A lone tryptophan near the C-terminus marks one end of this binding site, which otherwise mixes hydrophobic helix faces with polar loops. The target is a subunit of a fungal SCF E3 ubiquitin ligase complex, and the binder is a three-helix minibinder of 66 residues.

Target sequence: MSSVHLLSSDNETFTVEKDVAERSVLIKNMLEDVGESDAPIPLPNVTAKILRKVIEWCEQHKNDPVVQDEQERRNTDIDEWDQKYMEVDQETLFDIILAANYLDIKPLLDVGCKTVANMIKGKSAEEIRRTFNITNDFTPEEEAQIKKENEWAEDR

Starting binder: RRRRRRRRRRRRQARLRQVFYIVAKYLAEMFPPSPYFREFLRKLENPNTVSTSSFPFIIQRIVNSQ

This is the structural model for those sequences.
Amino acid sequence: MSSVHLLSSDNETFTVEKDVAERSVLIKNMLEDVGESDAPIPLPNVTAKILRKVIEWCEQHKNDPVVQDEQERRNTDIDEWDQKYMEVDQETLFDIILAANYLDIKPLLDVGCKTVANMIKGKSAEEIRRTFNITNDFTPEEEAQIKKENEWAEDR
Amino acid sequence: RRRRRRRRRRRRQARLRQVFYIVAKYLAEMFPPSPYFREFLRKLENPNTVSTSSFPFIIQRIVNSQ
Repeated sequence: MSSVHLLSSDNETFTVEKDVAERSVLIKNMLEDVGESDAPIPLPNVTAKILRKVIEWCEQHKNDPVVQDEQERRNTDIDEWDQKYMEVDQETLFDIILAANYLDIKPLLDVGCKTVANMIKGKSAEEIRRTFNITNDFTPEEEAQIKKENEWAEDR
Repeated sequence: RRRRRRRRRRRRQARLRQVFYIVAKYLAEMFPPSPYFREFLRKLENPNTVSTSSFPFIIQRIVNSQ
């Protein structure tokens, strides 16, 4: 079993089994293009902290079947291990989502997106702004449209 | 001190917006939207036209329509 060396944006090196690393389509494509090399693959957009979280997820899921019926998973259900994995502060959650998107790890991106969707479900505009610390920047058109379509969303 | 706090807040807001954009686009792909939302999703190709506050509502509508 060959190993791959990954270099984080803050210069920490990780040695990972090839089958774990290739869960990232980005890394898989890089390995196919340059062949096997001793040189670490630089990941300039992923810190060591976040890369550690991503590797943890990939190691847990390395034996999962390749997605065959992805359309059959059109829901926001998340398994128990993934729920616990996503019990992190918001900044870490966002960084995991950004990393999964950058590294092209679709199943991890799926879990991250569903986690955010579940945090948003059933909340009013004010609750969402508090949850994510969002400055209210609705345009007048957006605010009027939201009121028209979602009468329950704003209580005035 | 105030300039650094405002720069960090701006940076956080931009990052949050990027995350919401990714989430909305991913979920829209998984849950094909009504014709009404198809026009809204075209706005996501130019995200400058969508406020950060609006993205969670887009996500909520996609999820609720399933």

Every structure and outcome here reflects how a computational model sees the interface, and none is a lab measurement. Each step applies several replacements to the baseline, meaning the best design so far. Residues numbered up to 66 are the binder's, and all higher numbers are the target's.

At the start, binder helix 1 lies along target F94, I97, L98, C113 and V116. Helix 3 covers target I120, A125 and I128, while its first residues and the preceding loop meet D137, F138 and E142.

In step 1, Q13E/R15Y/Y26T/F57Q is predicted to make the binder neither tighter nor looser than the baseline. Y15 trades salt bridges with target E91 and D95 for hydrogen bonds and added packing on F94. T26 loses the hydrogen bond to D110, Q57 keeps only A125 of its hydrophobic partners, and E13 sits near the like-charged D137. New packing along helix 1 may offset these costs. The starting design stays.

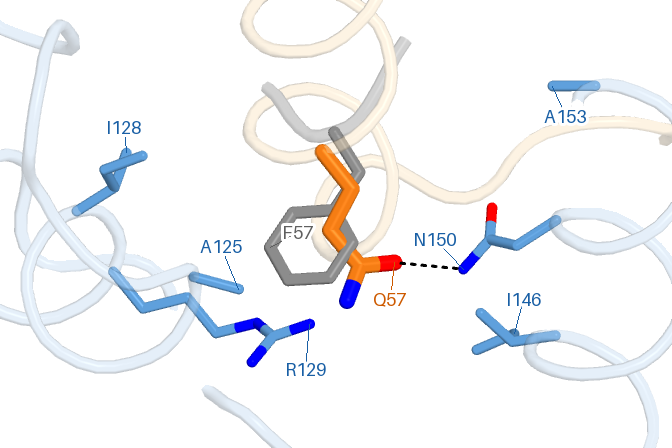
F57Q near target A125, I128 and I146, with the old side chain in gray, the new one in orange and target residues in blue. In every panel, a dashed line is a polar contact in that particular model; the discussion ignores those that don't recur across predictions.

When introduced in step 2, F20V/I22M/T52E/R61M severely impairs predicted binding and is dropped. F20 reaches from helix 1 to target V116, F132 and I134, whereas the shorter valine holds none of them. Position 52 loses its backbone hydrogen bond to D137, position 61 loses its salt bridge with E149, and the binder shifts. Emptying a hydrophobic patch is a plausible cause, even though M22 adds contact with I97.

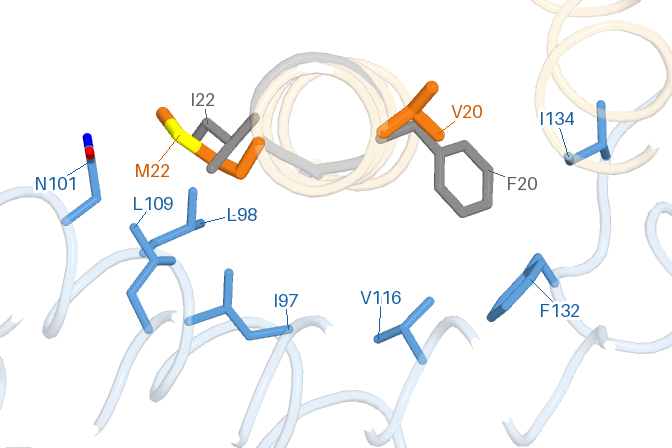
I22M and F20V with target I97, N101, V116, F132 and I134.

Step 3 is V50P/S53R/F57Y, and its computed effect is unfavorable for binding. S53, at the head of helix 3, hydrogen-bonds to target D137 and the backbone of T135. Arginine exchanges that network for salt bridges with D137 and E142, which suggests that matching charge cannot stand in for a close fit to the loop. Y57 gains a hydrogen bond to R129, P50 makes no lasting contact, and the set is discarded.

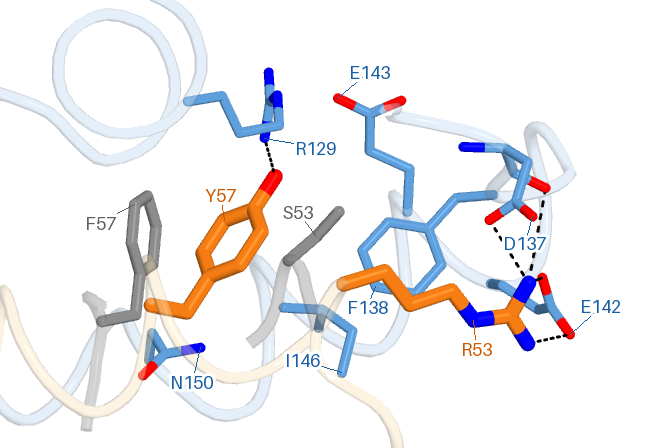
F57Y and S53R beside target R129, D137, E142 and I146.

In step 4, L27M/Y36L/Q60M is expected to leave the binder about as tight as the baseline, which stays. M60 cannot make glutamine's hydrogen bonds to the target backbone at I120 and K123, but it still rests against I120. M27 picks up C113 and K114, perhaps in compensation, and position 36 has no stable partner either way.

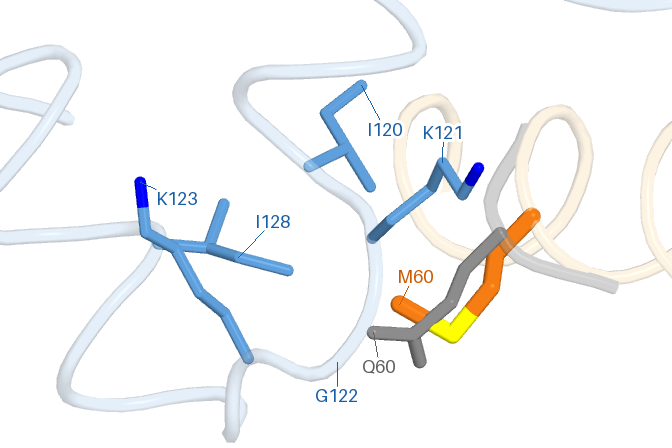
Q60M next to target I120, K123 and I128.

Introducing R12W/Y26Q/S51H/V63S in step 5 has no real effect on modelled binding, so nothing carries forward. W12 loses the salt bridge with target E91 but keeps the hydrogen bonds to the F132 and N133 backbone, and Q26 preserves tyrosine's bond to D110. H51 swaps its bonds to E142 for packing on F138 and I146, while S63 lets go of T76 and K121. Gains and losses appear to cancel.

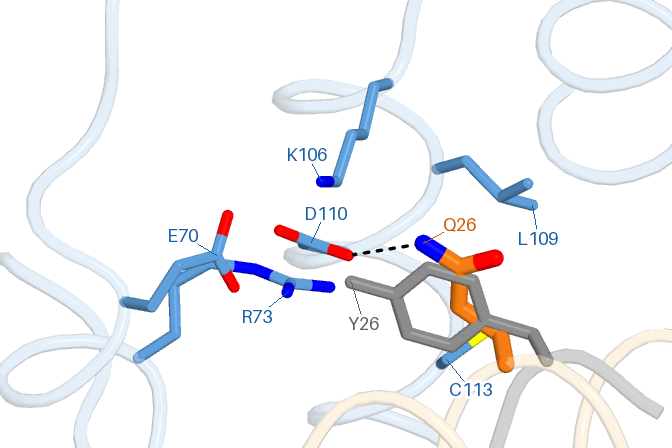
Y26Q among target L109, D110 and C113.

For step 6, T52A/S53A/S54A/I62V, the predicted effect is unfavorable. The alanines leave the head of helix 3 without its hydrogen bonds to target T135, D137 and E142, and only A53 still touches F138. Position 62 is off the interface before and after, so the lost polar network is the likelier explanation. The baseline is unchanged.

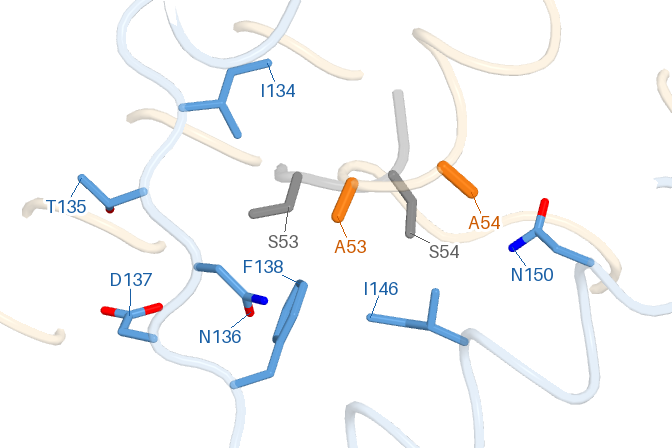
S53A and S54A by target T135, D137 and F138.

In step 7, V23A/Y36I/S51T gives a binder computed to be no tighter or looser, and it is not kept. A23 retains target C113 but no longer reaches V116, and position 36 remains unengaged. T51 stays against D137 while losing the hydrogen bonds to E142. Together with step 5, this suggests that those particular bonds are dispensable.

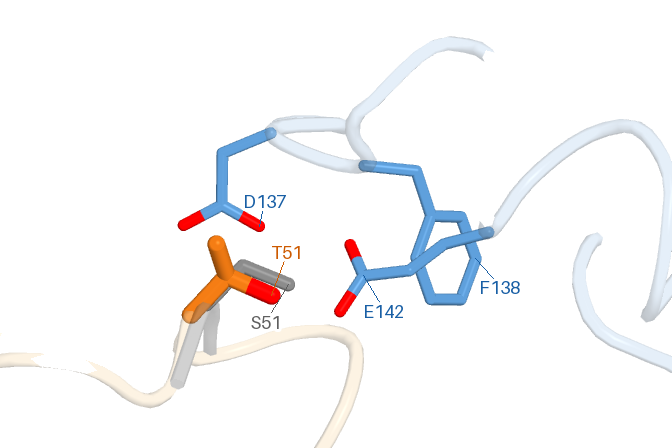
S51T with target D137, F138 and E142.

Put into the binder in step 8, V19I/F20L/S51Y/S53H weakens predicted binding and is rejected. Both serines give up their hydrogen bonds around target D137 and E142, and the rings replacing them find little to hold. On helix 1, L20 keeps only I134 and I19 loses I97. The binder also changes its seating, possibly because the rings do not fit against the loop.

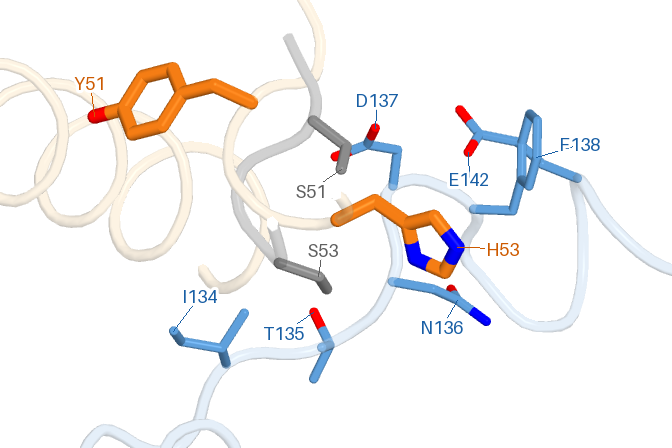
S53H and S51Y near target T135, D137, F138 and E142.

Step 9, L16F/S53T/F57G, comes out unfavorable for modelled binding and is set aside. Even threonine fails to reproduce the S53 network here, turning to target R129 as the binder moves. Glycine at 57 removes the packing on A125, I128 and I146 and may also destabilize helix 3, so threonine cannot take the blame alone. F16 keeps F94 and exchanges I134 for F132.

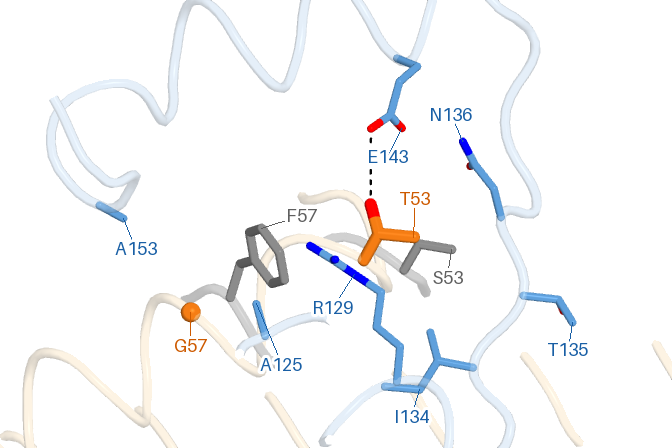
S53T and F57G with target A125, R129 and A153.

In step 10, R9E/R12Q/Q13Y is predicted to leave affinity about where it is, and the baseline stands. The arginines' polar contacts with target E91, F132, N133 and T135 disappear, while Y13 settles against I134. The early part of helix 1 seems tolerant, perhaps because exposed polar contacts compete with water and yield little net gain.

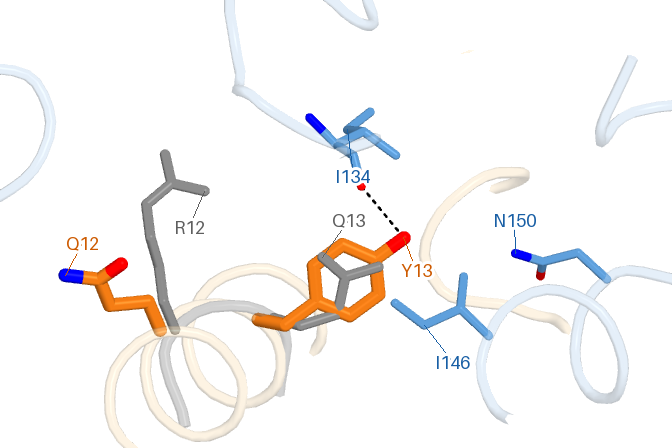
Q13Y and R12Q with target I134, I146 and N150, the old binder overlaid on the new pose.

When introduced in step 11, F20M/K43R/P56L/F57Y improves predicted binding and becomes the baseline. Flexible M20 contacts target F94, V116 and F132, covering more of the patch than valine or leucine does. Where proline touches I120 and I128, L56 reaches I128, F132 and I134. Y57 lies on F138 and I146, and R43 only grazes E142, though helix 2 now engages W152 and E149 through Y36 and F40. Better hydrophobic filling is a reasonable reading, but no replacement is isolated, and F57Y also appears in the unfavorable step 3.

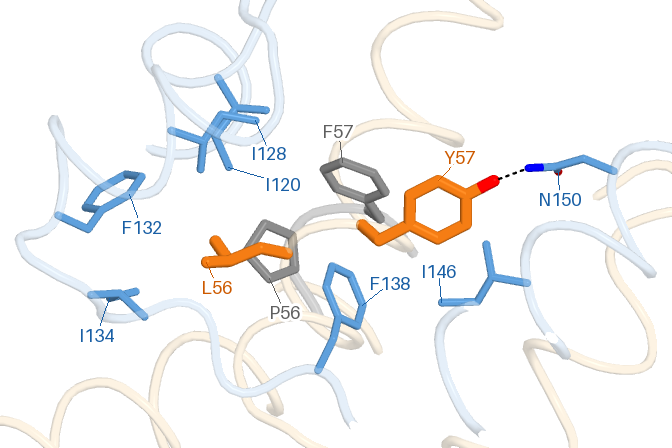
F57Y and P56L against target I128, F132, I134, F138 and I146.

Step 12 is Y36L/S53D/R61Y, with an unfavorable computed effect, so it is dropped. D53 forms a salt bridge with target R129 but abandons serine's hydrogen bonds to D137, an awkward neighbor for another carboxylate. Binder S51 loses its contact with D137 too. L36 keeps W152 and position 61 is marginal in both structures, which points toward position 53.

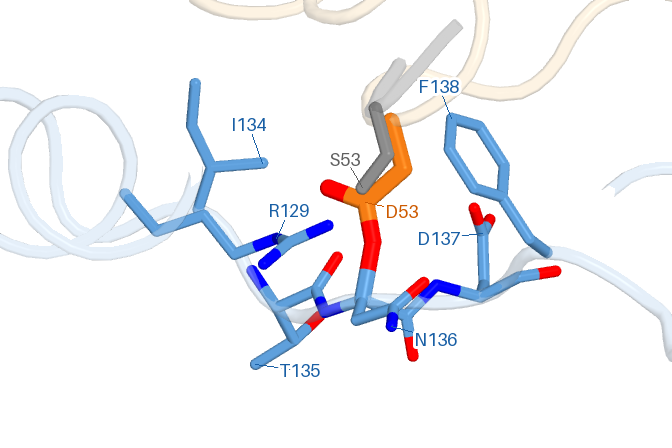
S53D beside target R129, D137 and F138.

In step 13, Y26T/S54A/N64R is predicted to make a tighter binder, and all three carry forward. T26 keeps only target C113, giving up L109 and D110. A54 rests on E142, and R64 loses asparagine's hydrogen bond to the G122 backbone. These local contacts do not explain the gain well. Alanine's preference for helices may help, as may a new salt bridge between binder E29 and target K106.

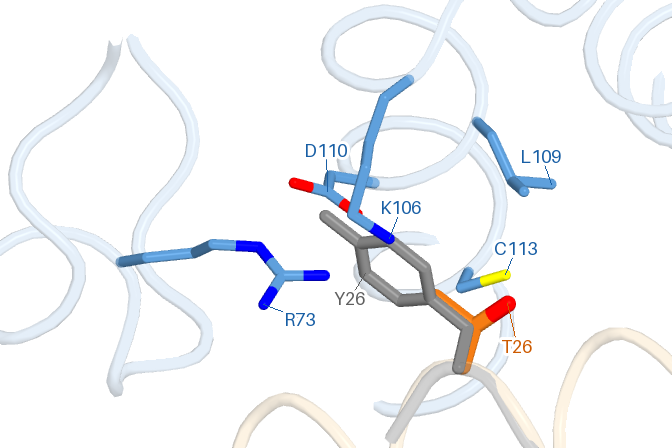
Y26T near target K106, L109, D110 and C113.

Adding I22W/S51N/I59M/V63Q in step 14 greatly impairs modelled binding, and the baseline stays. W22 keeps target N101 but loses L109, while binder Q18 and M20 lose packing, as though the bulky ring lifts helix 1. N51 also forfeits the hydrogen bonds to E142. On helix 3, M59 retains I120 and Q63 trades A117 for I120, so the damage may have several sources.

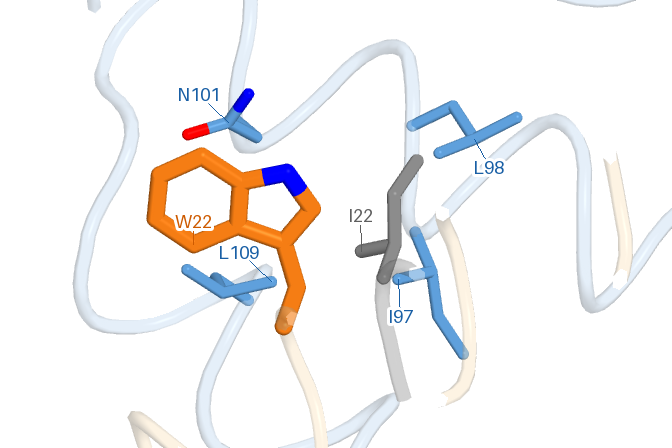
I22W among target I97, L98, N101 and L109.

For step 15, S53D/Q60I/R61L, the expected effect on binding is unfavorable. D53 again pairs with target R129 at the expense of the loop hydrogen bonds, and L61 gives up the salt bridge with E149. I60 exchanges a hydrogen bond to the K123 backbone for added packing on A125. The polar losses probably outweigh that packing, and the set is discarded.

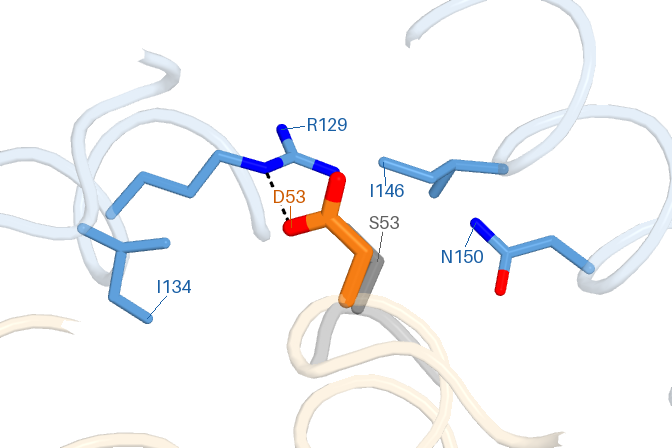
S53D with target R129 and I134, the old binder superimposed on the new pose.

In step 16, Q18A/Y36A/Q60I is computed to tighten binding and gives a new baseline. I60 makes the same trade as before, lying on target A125 and I128, but this time S53 and R61 are intact. A18 only brushes L98, and A36 keeps W152 while releasing E149. Isoleucine plausibly suits this nonpolar patch, although the helix-friendly alanines and a new hydrogen bond from binder S53 to target R129 may share the credit.

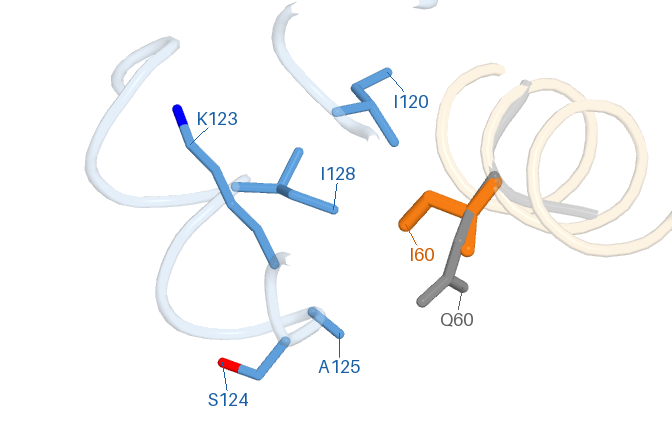
Q60I next to target K123, A125 and I128.

Step 17, R15N/F40Y/S53Q/L56Y, is strongly unfavorable for predicted binding and is rejected. N15 loses the salt bridges with target E91 and D95, Y40 loses phenylalanine's packing on Q145, I146 and E149, and Q53 loses the loop network. Y56 adds hydrogen bonds to the A125 and R129 backbone, apparently too little when all three helices give up contacts at once.

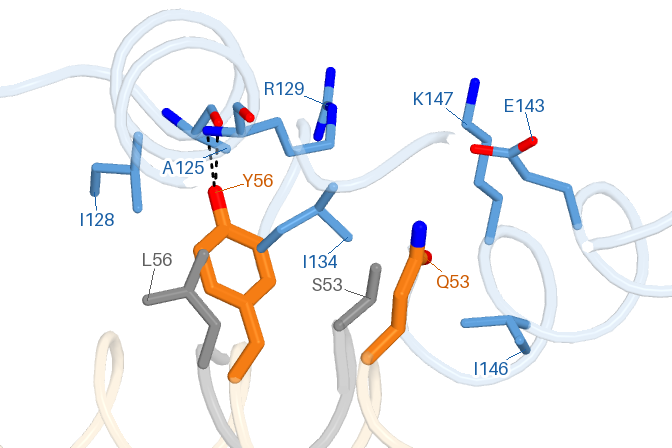
S53Q and L56Y with target A125, I128, R129 and I134, the old binder overlaid on the new pose.

In step 18, T26D/R61N/R64F is expected to make a looser binder, so the baseline holds. D26 gains salt bridges with target R73 and K106 but sits close to the negative D110. N61 loses the salt bridge with E149, and F64 loses the hydrogen bond that R64 makes to the K123 backbone in this baseline. Repulsion and the losses on helix 3 may outweigh the new ion pairs.

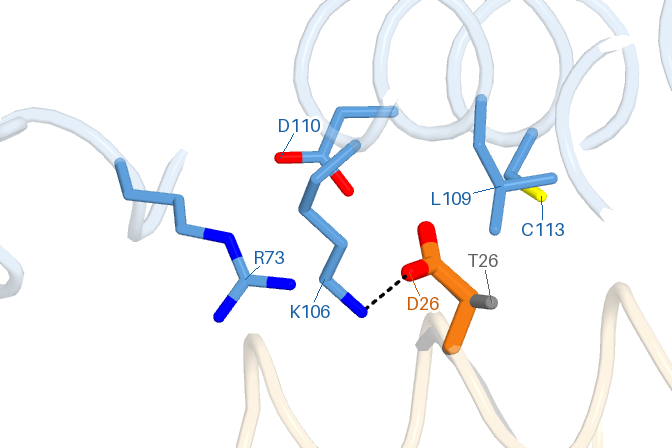
T26D among target R73, K106, D110 and C113.

When introduced in step 19, V19Y/V50K/S51R sharply impairs predicted binding and is dropped. V19 fits against target F94, I97 and L98, whereas tyrosine leaves L98 for V116, and neighboring binder M20 loses F94. R51 forms a salt bridge with E142, K50 finds no partner, and helix 2 loses contacts with Q145 and W152. Crowding at position 19 or 51 could be unsettling the wider fit.

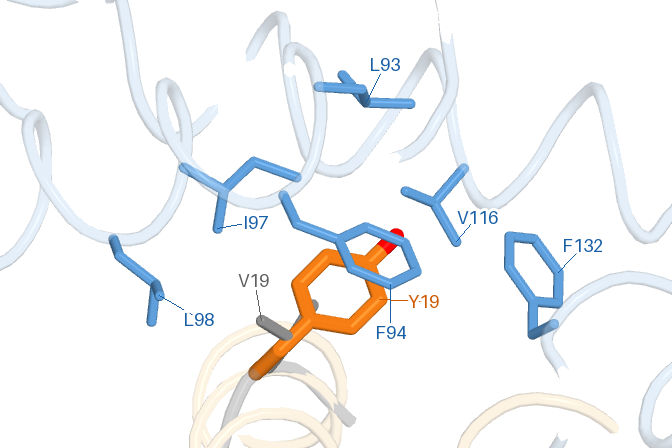
V19Y with target F94, I97, L98 and V116.

The best design overall is the one from step 16, which is predicted to bind far better than the start. It combines F20M/K43R/P56L/F57Y, Y26T/S54A/N64R and Q18A/Y36A/Q60I.

Final binder: RRRRRRRRRRRRQARLRAVMYIVAKTLAEMFPPSPAFREFLRRLENPNTVSTSAFLYIIIRIVRSQ

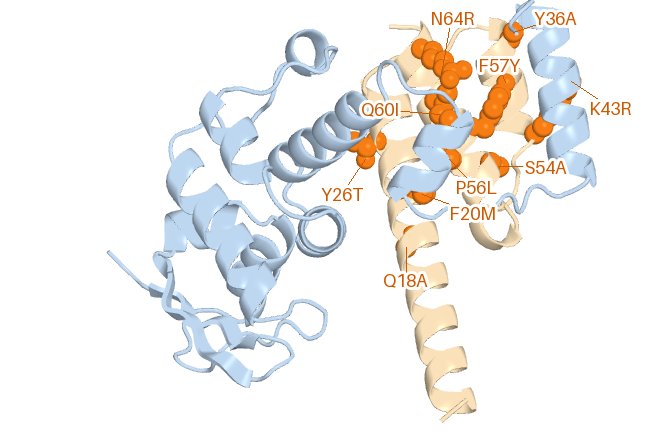
The whole final complex, with the target in pale blue, the binder in pale orange and side chains that differ from the start as orange spheres.

For this target, the predictions favor well-sized hydrophobic side chains around a small polar anchor. That anchor is binder S53, hydrogen-bonded to the target loop at T135 and D137. Every set that replaces it fares worse, whether with alanine, threonine, aspartate, glutamine, histidine or arginine, although none changes it alone.

On helix 1, the favored face has L16, V19, I22 and V23 against the target surface running from F94 to V116, with a long nonpolar residue such as methionine at 20. On helix 3, it has aliphatic L56, I59, I60 and V63 over target A117, I120, A125, I128 and I134, plus aromatic Y57 against F138 and I146. Binder F40 adds packing from helix 2, and R15 and R61 meet acidic target residues at the edges. Positions 9, 12, 13 and 36 look more forgiving.

The predictions argue against large rings at binder positions 19 and 22, short branched residues at 20, and giving up the serine's hydrogen bonds at 53 for a new salt bridge.